Mutations in a minibinder against flagellar assembly factor FliW

One leucine stood out in the binding site on the Paenibacillus flagellar assembly factor FliW: both a loop and a helix of the starting 69-residue minibinder converged on it. All structures and changes in binding described here were computed, and none was measured.

Target sequence: MIISTSIWGDIEVNEKEVYRFEKGIPGFEETIEFVLLDQNEAPFYYLQSLQQKELSFVLVDPFIFYPEYEFELPDSETEELEIGSNLVVRSILTLHEQVENSTINLLAPLVFNPDNRQAKQVILHQTTYQTKHPLQPTKEDETIRSKEGE

Starting binder: MEELFKRINPNAFGPAKKIDENGDEYVAFLNSDGLPEYIPADEISEEDRKELLKKKKKLLKELFKKFLR

Predicted complex (target, then binder):
Amino acid sequence: MIISTSIWGDIEVNEKEVYRFEKGIPGFEETIEFVLLDQNEAPFYYLQSLQQKELSFVLVDPFIFYPEYEFELPDSETEELEIGSNLVVRSILTLHEQVENSTINLLAPLVFNPDNRQAKQVILHQTTYQTKHPLQPTKEDETIRSKEGE
Amino acid sequence: MEELFKRINPNAFGPAKKIDENGDEYVAFLNSDGLPEYIPADEISEEDRKELLKKKKKLLKELFKKFLR
């Protein structure tokens, strides 16, 4: 299928690469279908709306930048997404004017099920992760871990 | 426009299907804290949208240069 994008113009995507956010992404609830694109820029990815050419999120693989990042998906979310043995986790990037100060949202990761093409932004509870973590782990991130562990 | 760019994160920006009681349309975006916000569509011009996209492309190029090597 051909989709319109502001970044790349018209691009061809495989219909099987479309993910459904049945409840939408918070703030963008009316856009249900997105395509997850890597454009050979791993660990950076794009989540491009099929209906809104201007709407795309830049995502990262959080485990590349925060190797100790971990969370347990609540049973209700696991059931809603029908998670079996496969899942993909991405974090939304917030670009900063000084790009080294860009942040990623570790509190509310995007969880994708590649087997059924369902996805959801999951808000984690009972965690110290925040919506604004530096893209590169810094002394600030180490301080948060030390404070909690101490 | 400069103040708008400080508020609007150029990463995520697009028309929302939110229409108020007067039929006014909104644009949804992520702010600098990564949280969703809305602004009436008539408060952001087509030129503003082009500048946001231009800035997004510029910042992504700089980001990739720094982190992808």

That leucine was target Leu95. In the binder's loop, Asn9 hydrogen-bonded to its backbone, and Asn11 to the backbones of target Val58 and Leu93. The binder's strands covered target Pro26, Gly27 and Phe28, while its second helix ran along target Phe44, Tyr46, Leu95 and Val99. Each trial mutated the working design, meaning the best binder so far. Residues belong to the binder unless assigned to the target.

Trial 1. The A12W+P15H+A28Y change decreased the binder's predicted affinity. Trp12 added target Phe28 to the Phe57 contact made by alanine, Tyr28 reached target Gly27, and His15 replaced proline's packing against target Gln52 with a backbone hydrogen bond. Lys17 lost its backbone bond to target Glu30. Despite the wider aromatic contact, the starting design remained ahead.

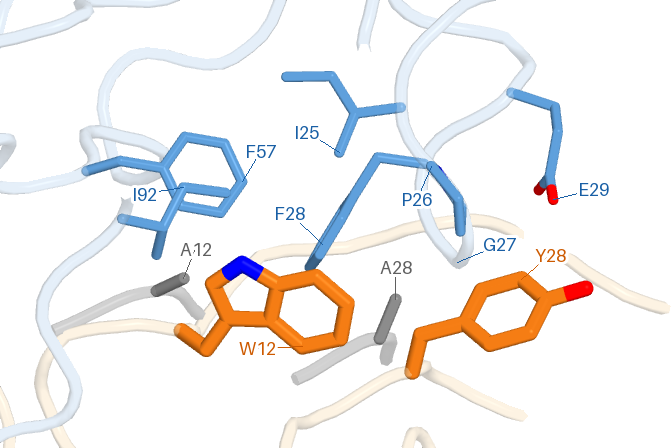
A12W and A28Y are shown near target Gly27, Phe28 and Phe57, with old side chains gray, new ones orange and target residues blue. These views use one predicted model apiece and draw its polar contacts as dashes; the text counts only contacts that most of the models share.

Trial 2. Binding after L30V+L63F was predicted to be reduced. The shorter Val30 kept target Phe28 but lost Phe57. Phe63 reached beyond leucine's partners, target Phe44 and Val99, to Leu93, Leu95 and Leu135, yet Asn11 lost its hydrogen bond to target Val58. The ring may have disturbed its neighbours, although neither mutation was tested alone. Both were discarded.

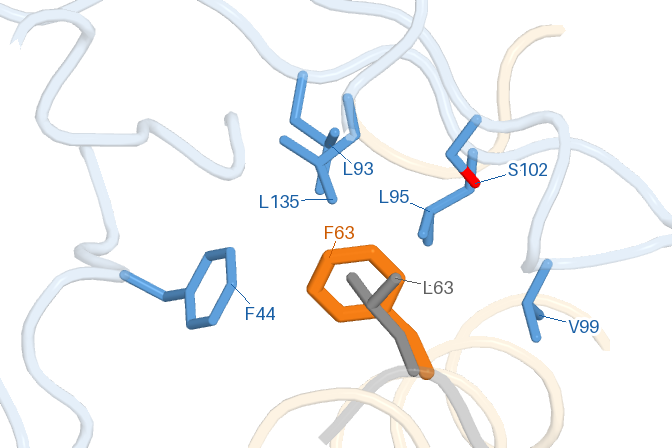
L63F is shown among target Phe44, Leu93, Leu95, Val99 and Leu135.

Trial 3. Introducing A16Y+A28T+G34H left modelled binding about steady. Where glycine had only grazed target Thr94, His34 hydrogen-bonded to target Thr94, Thr103 and the Thr131 backbone. Tyr16 gained target Phe28 and Gln52, and Thr28 gained target Gly27, while Lys17 again lost its backbone bond. The new polar contacts may only have repaid the cost of displacing water. Nothing was retained.

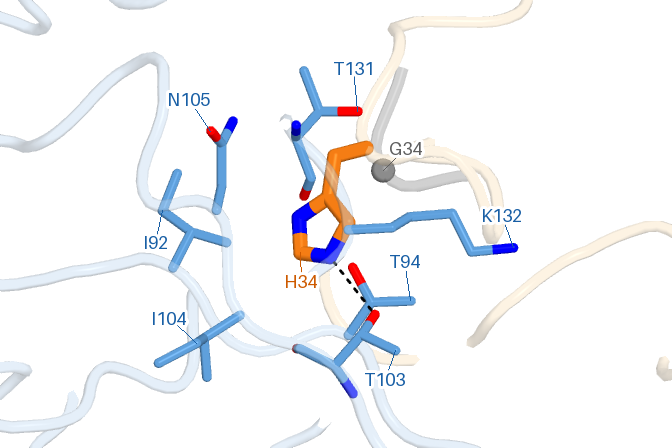
G34H is shown with target Thr94, Thr103, Asn105 and Thr131.

Trial 4. The F13L+F64K change increased predicted affinity. Phe64, on the second helix, had rested against target Glu41 and Phe44; Lys64 gave up the latter and formed a salt bridge with the former. A positive side chain plausibly suited this acidic spot better than an aromatic ring. Loop position 13 stayed at the fringe of target Glu54 and Leu55, though a contribution could not be excluded. Both mutations entered the working design.

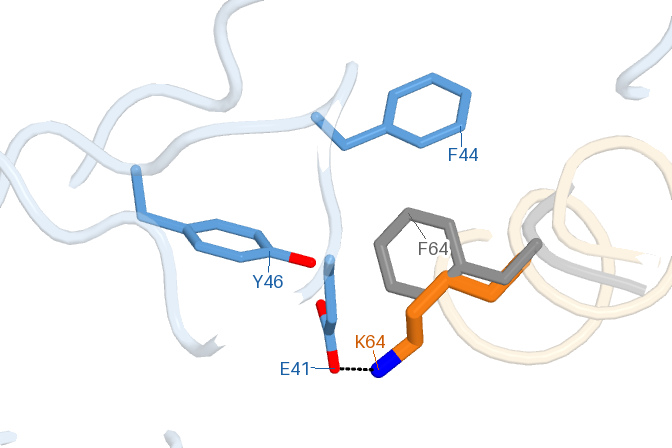
F64K is shown beside target Glu41, Phe44 and Tyr46.

Trial 5. Computed binding after P36M+Y38W+L60V was essentially unchanged. On the third strand, Met36 exchanged target Pro26 and Gly27 for Phe28, and Trp38 settled against target Gly27. On the helix, Val60 retained target Tyr46 but fell short of Val58. Leu30 also left target Phe28 and Phe57 for Thr94. Gains and losses may have cancelled, and the working design stood.

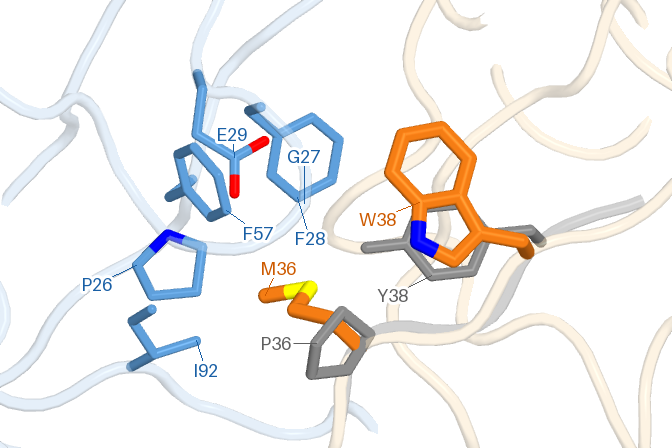
P36M and Y38W are shown near target Pro26, Gly27 and Phe28.

Trial 6. Introducing L59N+E62R gave looser predicted binding. Both helix positions still touched target Val99, but Asn59 lost target Glu97. In the loop, Asn9 and Pro10 lost their contacts with target Leu95, including the hydrogen bond. A polar amide may have been a poor partner for that leucine, although the charge reversal at 62 could also have mattered. The pair was dropped.

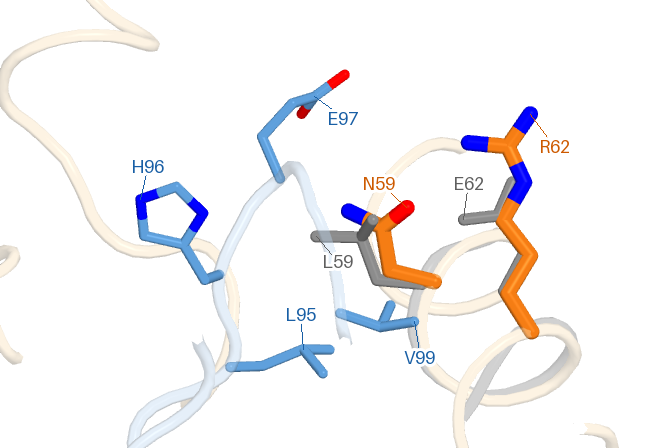
L59N and E62R are shown with target Leu95, Glu97 and Val99.

Trial 7. The P10A+P15Q change did not appreciably alter predicted affinity. The loop prolines had lain against target Leu95 and Gln52, respectively, whereas their replacements made only glancing contacts. Leu60 gained contact with target Leu95 as Asn9 lost its packing there. Neither proline appeared indispensable, but the mutations were not adopted.

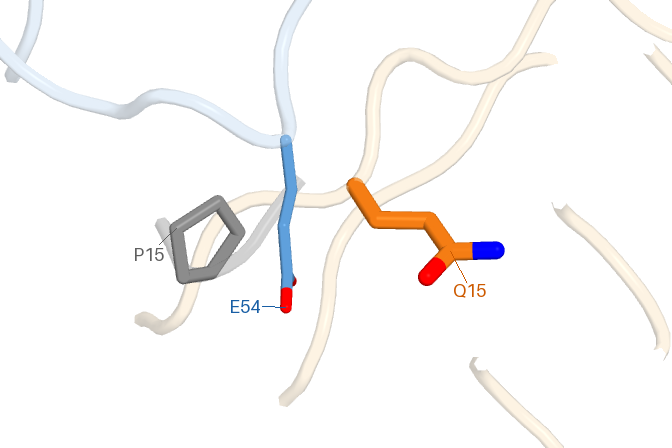
P15Q is shown near target Glu54, with the old binder laid onto the new pose.

Trial 8. Binding after L30V+K55Y was computed to be weaker. Val30 again failed to reach target Phe57, as now did Asn11. On the helix, Tyr55 could not reproduce lysine's salt bridge to target Glu97 and scarcely met that residue. The lost charge pair was a plausible cause, as was the valine shared with trial 2. Neither mutation was kept.

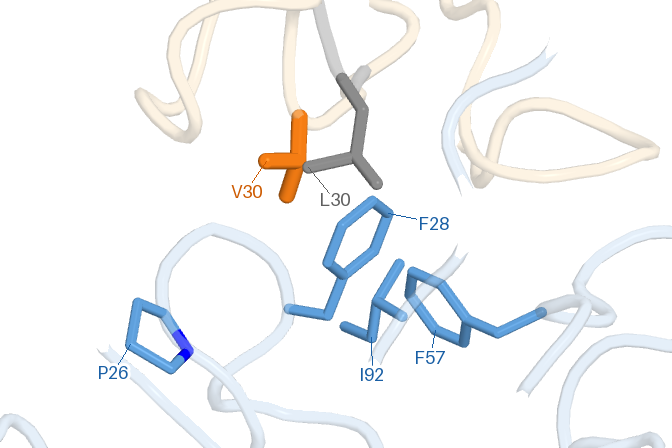
L30V is shown with target Pro26, Phe28, Phe57 and Ile92.

Trial 9. The K18V+L59I change raised predicted affinity. Ile59 kept target Leu95 and Glu97 and exchanged Val99 for His96, suggesting that a hydrophobic side chain of equal size but different branching fitted this target loop well. Position 18, on the first strand, had no lasting target contact before or after, so contacts did not reveal its role. Both mutations were carried forward.

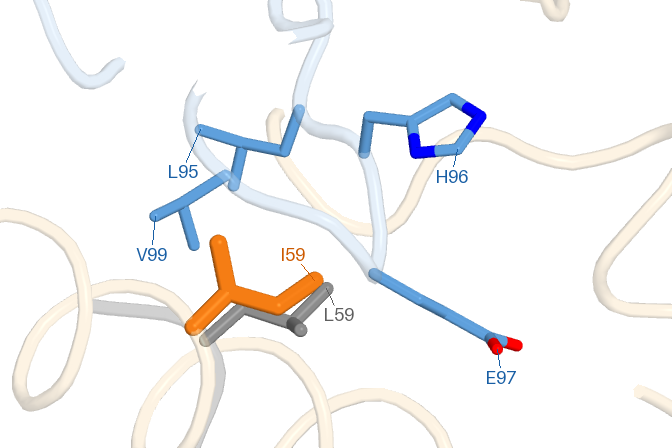
L59I is shown against target Leu95, His96, Glu97 and Val99.

Trial 10. With G14S+V18K introduced, modelled binding held about level. Unlike glycine, Ser14 rested against target Phe28 and hydrogen-bonded to Glu30, and the restored Lys18 formed salt bridges with target Glu29 and Glu30. However, Lys17 and Tyr38 lost hydrogen bonds to the backbone of target Gly27, perhaps offsetting these gains. The working design was left as it was.

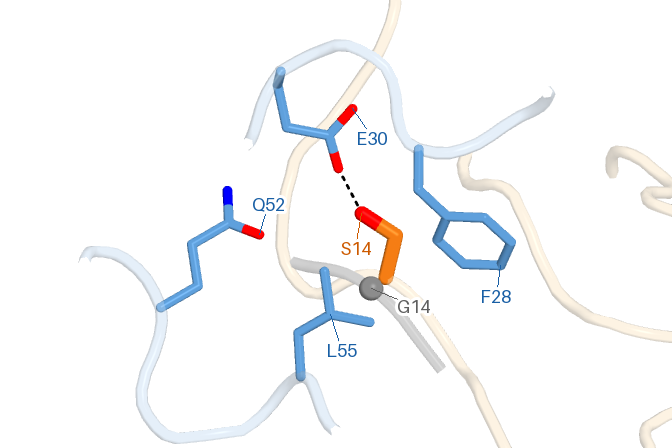
G14S is shown near target Phe28, Glu30 and Gln52.

Trial 11. The L30F+L63F change greatly decreased predicted affinity. Phe30 lost leucine's hold on target Phe28 and Phe57, while Phe63 again extended to target Leu93, Leu95 and Leu135. The binder shifted, bringing Leu13 against target Tyr46 and Val58 and detaching Asn9 from target Thr94 and Leu95. The two rings together were probably too bulky for the original pose, and both were rejected.

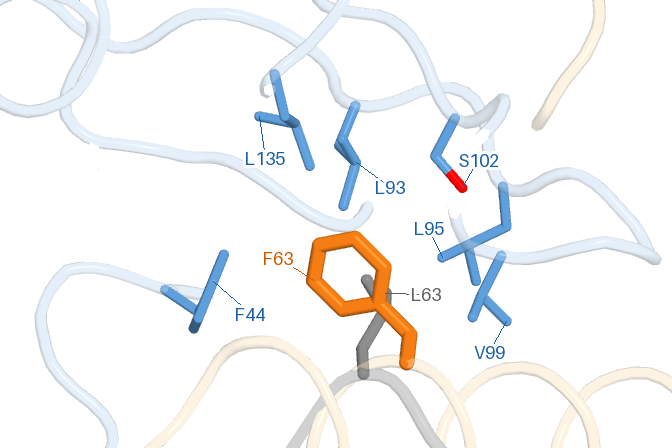
L63F is shown with target Phe44, Leu93, Leu95, Ser102 and Leu135.

Trial 12. Predicted binding after D33L+I59V+E62L was sharply reduced. In a loop, Leu33 kept its backbone bond to target Thr131 but lacked aspartate's salt bridge to target Lys132. The smaller Val59 lost target Glu97, Leu62 stayed against target Val99, and Tyr38 lost its bond to target Gly27. Lost charge pairing and thinner packing may both have contributed. The set was discarded.

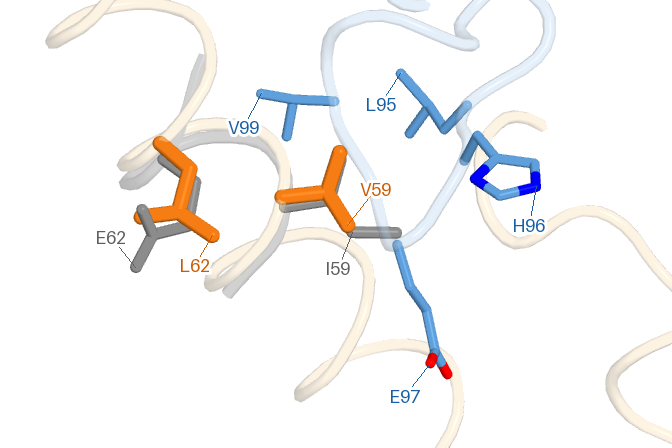
I59V and E62L are shown beside target Leu95, His96, Glu97 and Val99.

Trial 13. Introducing N11D+P15L+K17F gave much looser modelled binding. Asp11 touched only target Thr94, forfeiting asparagine's packing and its bonds to target Val58 and Leu93, and Asn9 came away too. Charged aspartate lacks the amide that donates hydrogen bonds to backbone carbonyls, which probably explained part of the loss. New backbone bonds from Leu15 to target Glu54 and from Phe17 to target Gln52 did not compensate, and none of the mutations was kept.

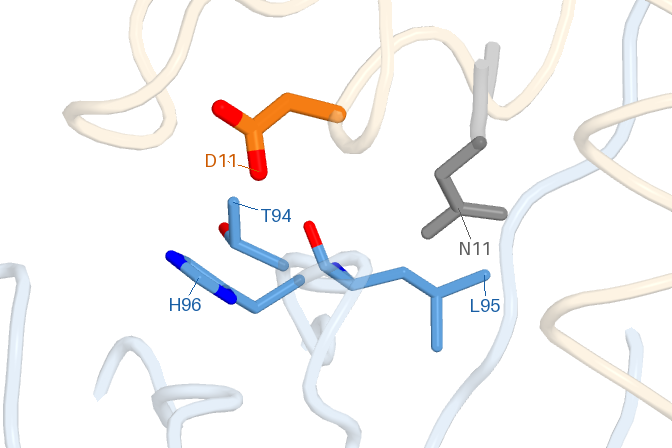
N11D is shown near target Thr94, Leu95 and His96, with the old binder laid onto the new pose.

Trial 14. The A28V+L60N+L68H change lowered predicted affinity. Asn60 only brushed target Tyr46 and Val58, against which leucine had packed, and His68 lost target Glu41. Val28 added target Gly27. Since valine at 60 had been tolerated in trial 5, this patch may have needed a nonpolar partner, though the effect was not isolated. The working design stood.

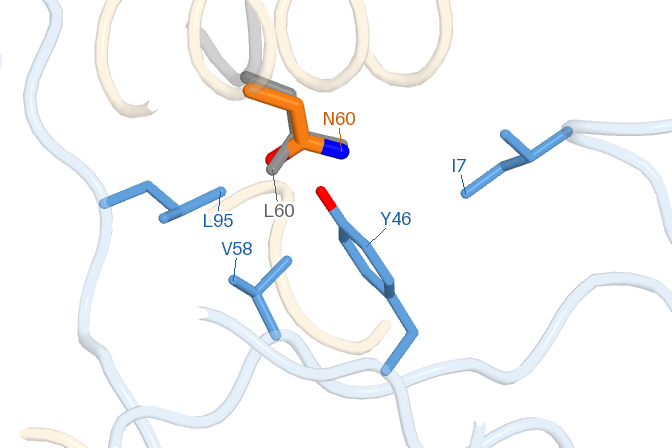
L60N is shown among target Ile7, Tyr46, Val58 and Leu95.

Trial 15. Binding after N11M+S32Q was predicted to be far weaker. Met11 still touched target Val58 and Leu95 but lost Phe57 and the hydrogen bonds to the target backbone. Loop position 32 remained peripheral, so the likelier explanation was that hydrophobic contact could not replace asparagine's amide. The pair was rejected.

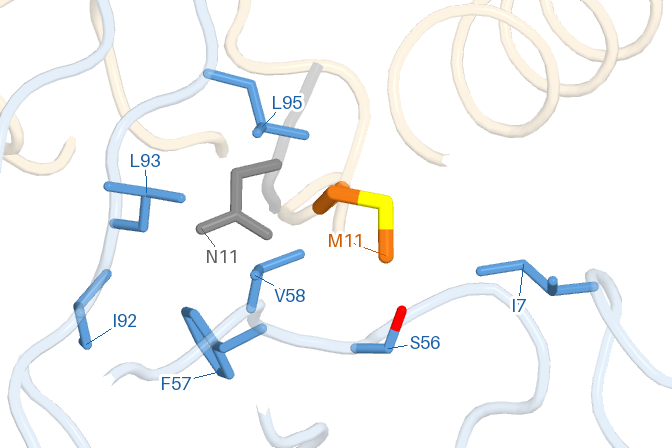
N11M is shown with target Phe57, Val58, Leu93 and Leu95.

Trial 16. Introducing G14S+P15Q+V18K gave tighter predicted binding. Gln15 kept proline's packing against target Gln52 and Glu54, bonded to Gln52 through its own backbone, and hydrogen-bonded to the backbones of target Lys53 and Glu54. Ser14 met target Phe28 and bonded to Gln52, and Lys18 paired with target Glu29 and Glu30, although Leu30 lost target Phe28 and Phe57. Only P15Q distinguished this trial from trial 10, so it made the difference here; its neutral showing alongside P10A in trial 7 suggested a dependence on its neighbours. All three mutations were adopted.

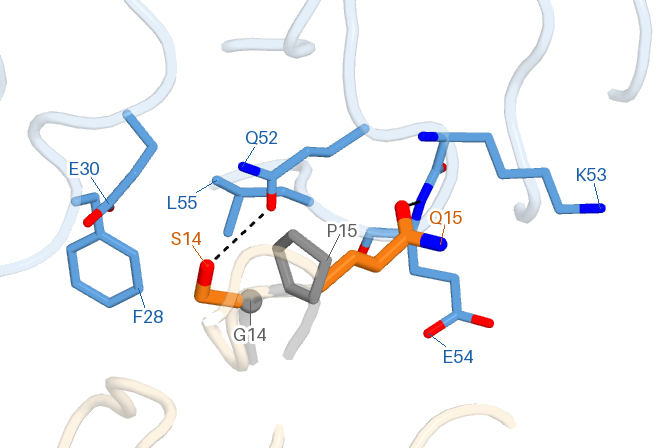
P15Q and G14S are shown with target Phe28, Gln52, Lys53 and Glu54.

Trial 17. The N11L+E62L+L63Y change greatly decreased predicted affinity. Leu11 lost asparagine's bonds to the target backbone and lay against target Leu95, His96 and Glu97, while Leu62 nearly left target Val99. Tyr63 packed more widely than leucine and hydrogen-bonded to target Ser102 and the His96 backbone, but this apparently could not offset the disrupted loop. The set was dropped.

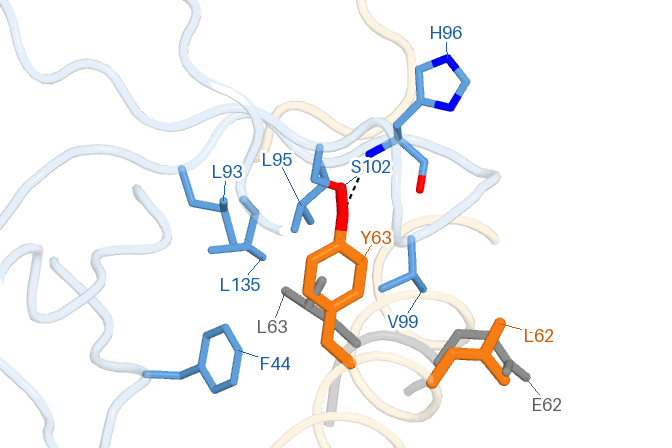
L63Y and E62L are shown with target Phe44, His96, Val99 and Ser102.

The best design came from trial 16 and was predicted to bind far better than the start, with a confidently modelled interface. It carried F13L+G14S+P15Q+L59I+F64K, position 18 having returned to lysine.

Final binder: MEELFKRINPNALSQAKKIDENGDEYVAFLNSDGLPEYIPADEISEEDRKELLKKKKKILKELKKKFLR

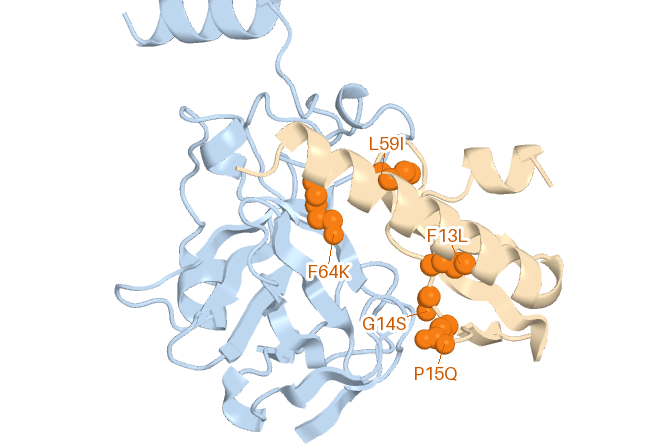
The whole final complex is shown with the target pale blue, the binder pale orange and side chains that differ from the start as orange spheres.

Against FliW, the predictions favored a loop that hydrogen-bonded to the target backbone: Asn9 to target Leu95, Asn11 to target Val58 and Leu93, and Gln15, accompanied by Ser14, to target Lys53 and Glu54. Along the helix they favored medium-sized aliphatic residues, Ile59, Leu60 and Leu63, over target Phe44, Tyr46, Val58, Leu95 and Val99, with the untested Phe67 extending the patch. Complementary charges surrounded this core, with Lys18 facing target Glu29 and Glu30, Asp33 facing target Lys132, Lys55 facing target Glu97 and Lys64 facing target Glu41.

The predictions disfavored every variant that replaced Asn11 or Leu30, put an aromatic ring at 63, put asparagine at 59 or 60, or removed the charge at 33 or 55. Variants that replaced Glu62 also fared poorly. Because these mutations came in combinations, each individual preference remained an inference. Additional contacts alone were a poor guide to predicted binding, especially when existing hydrogen bonds were lost alongside them.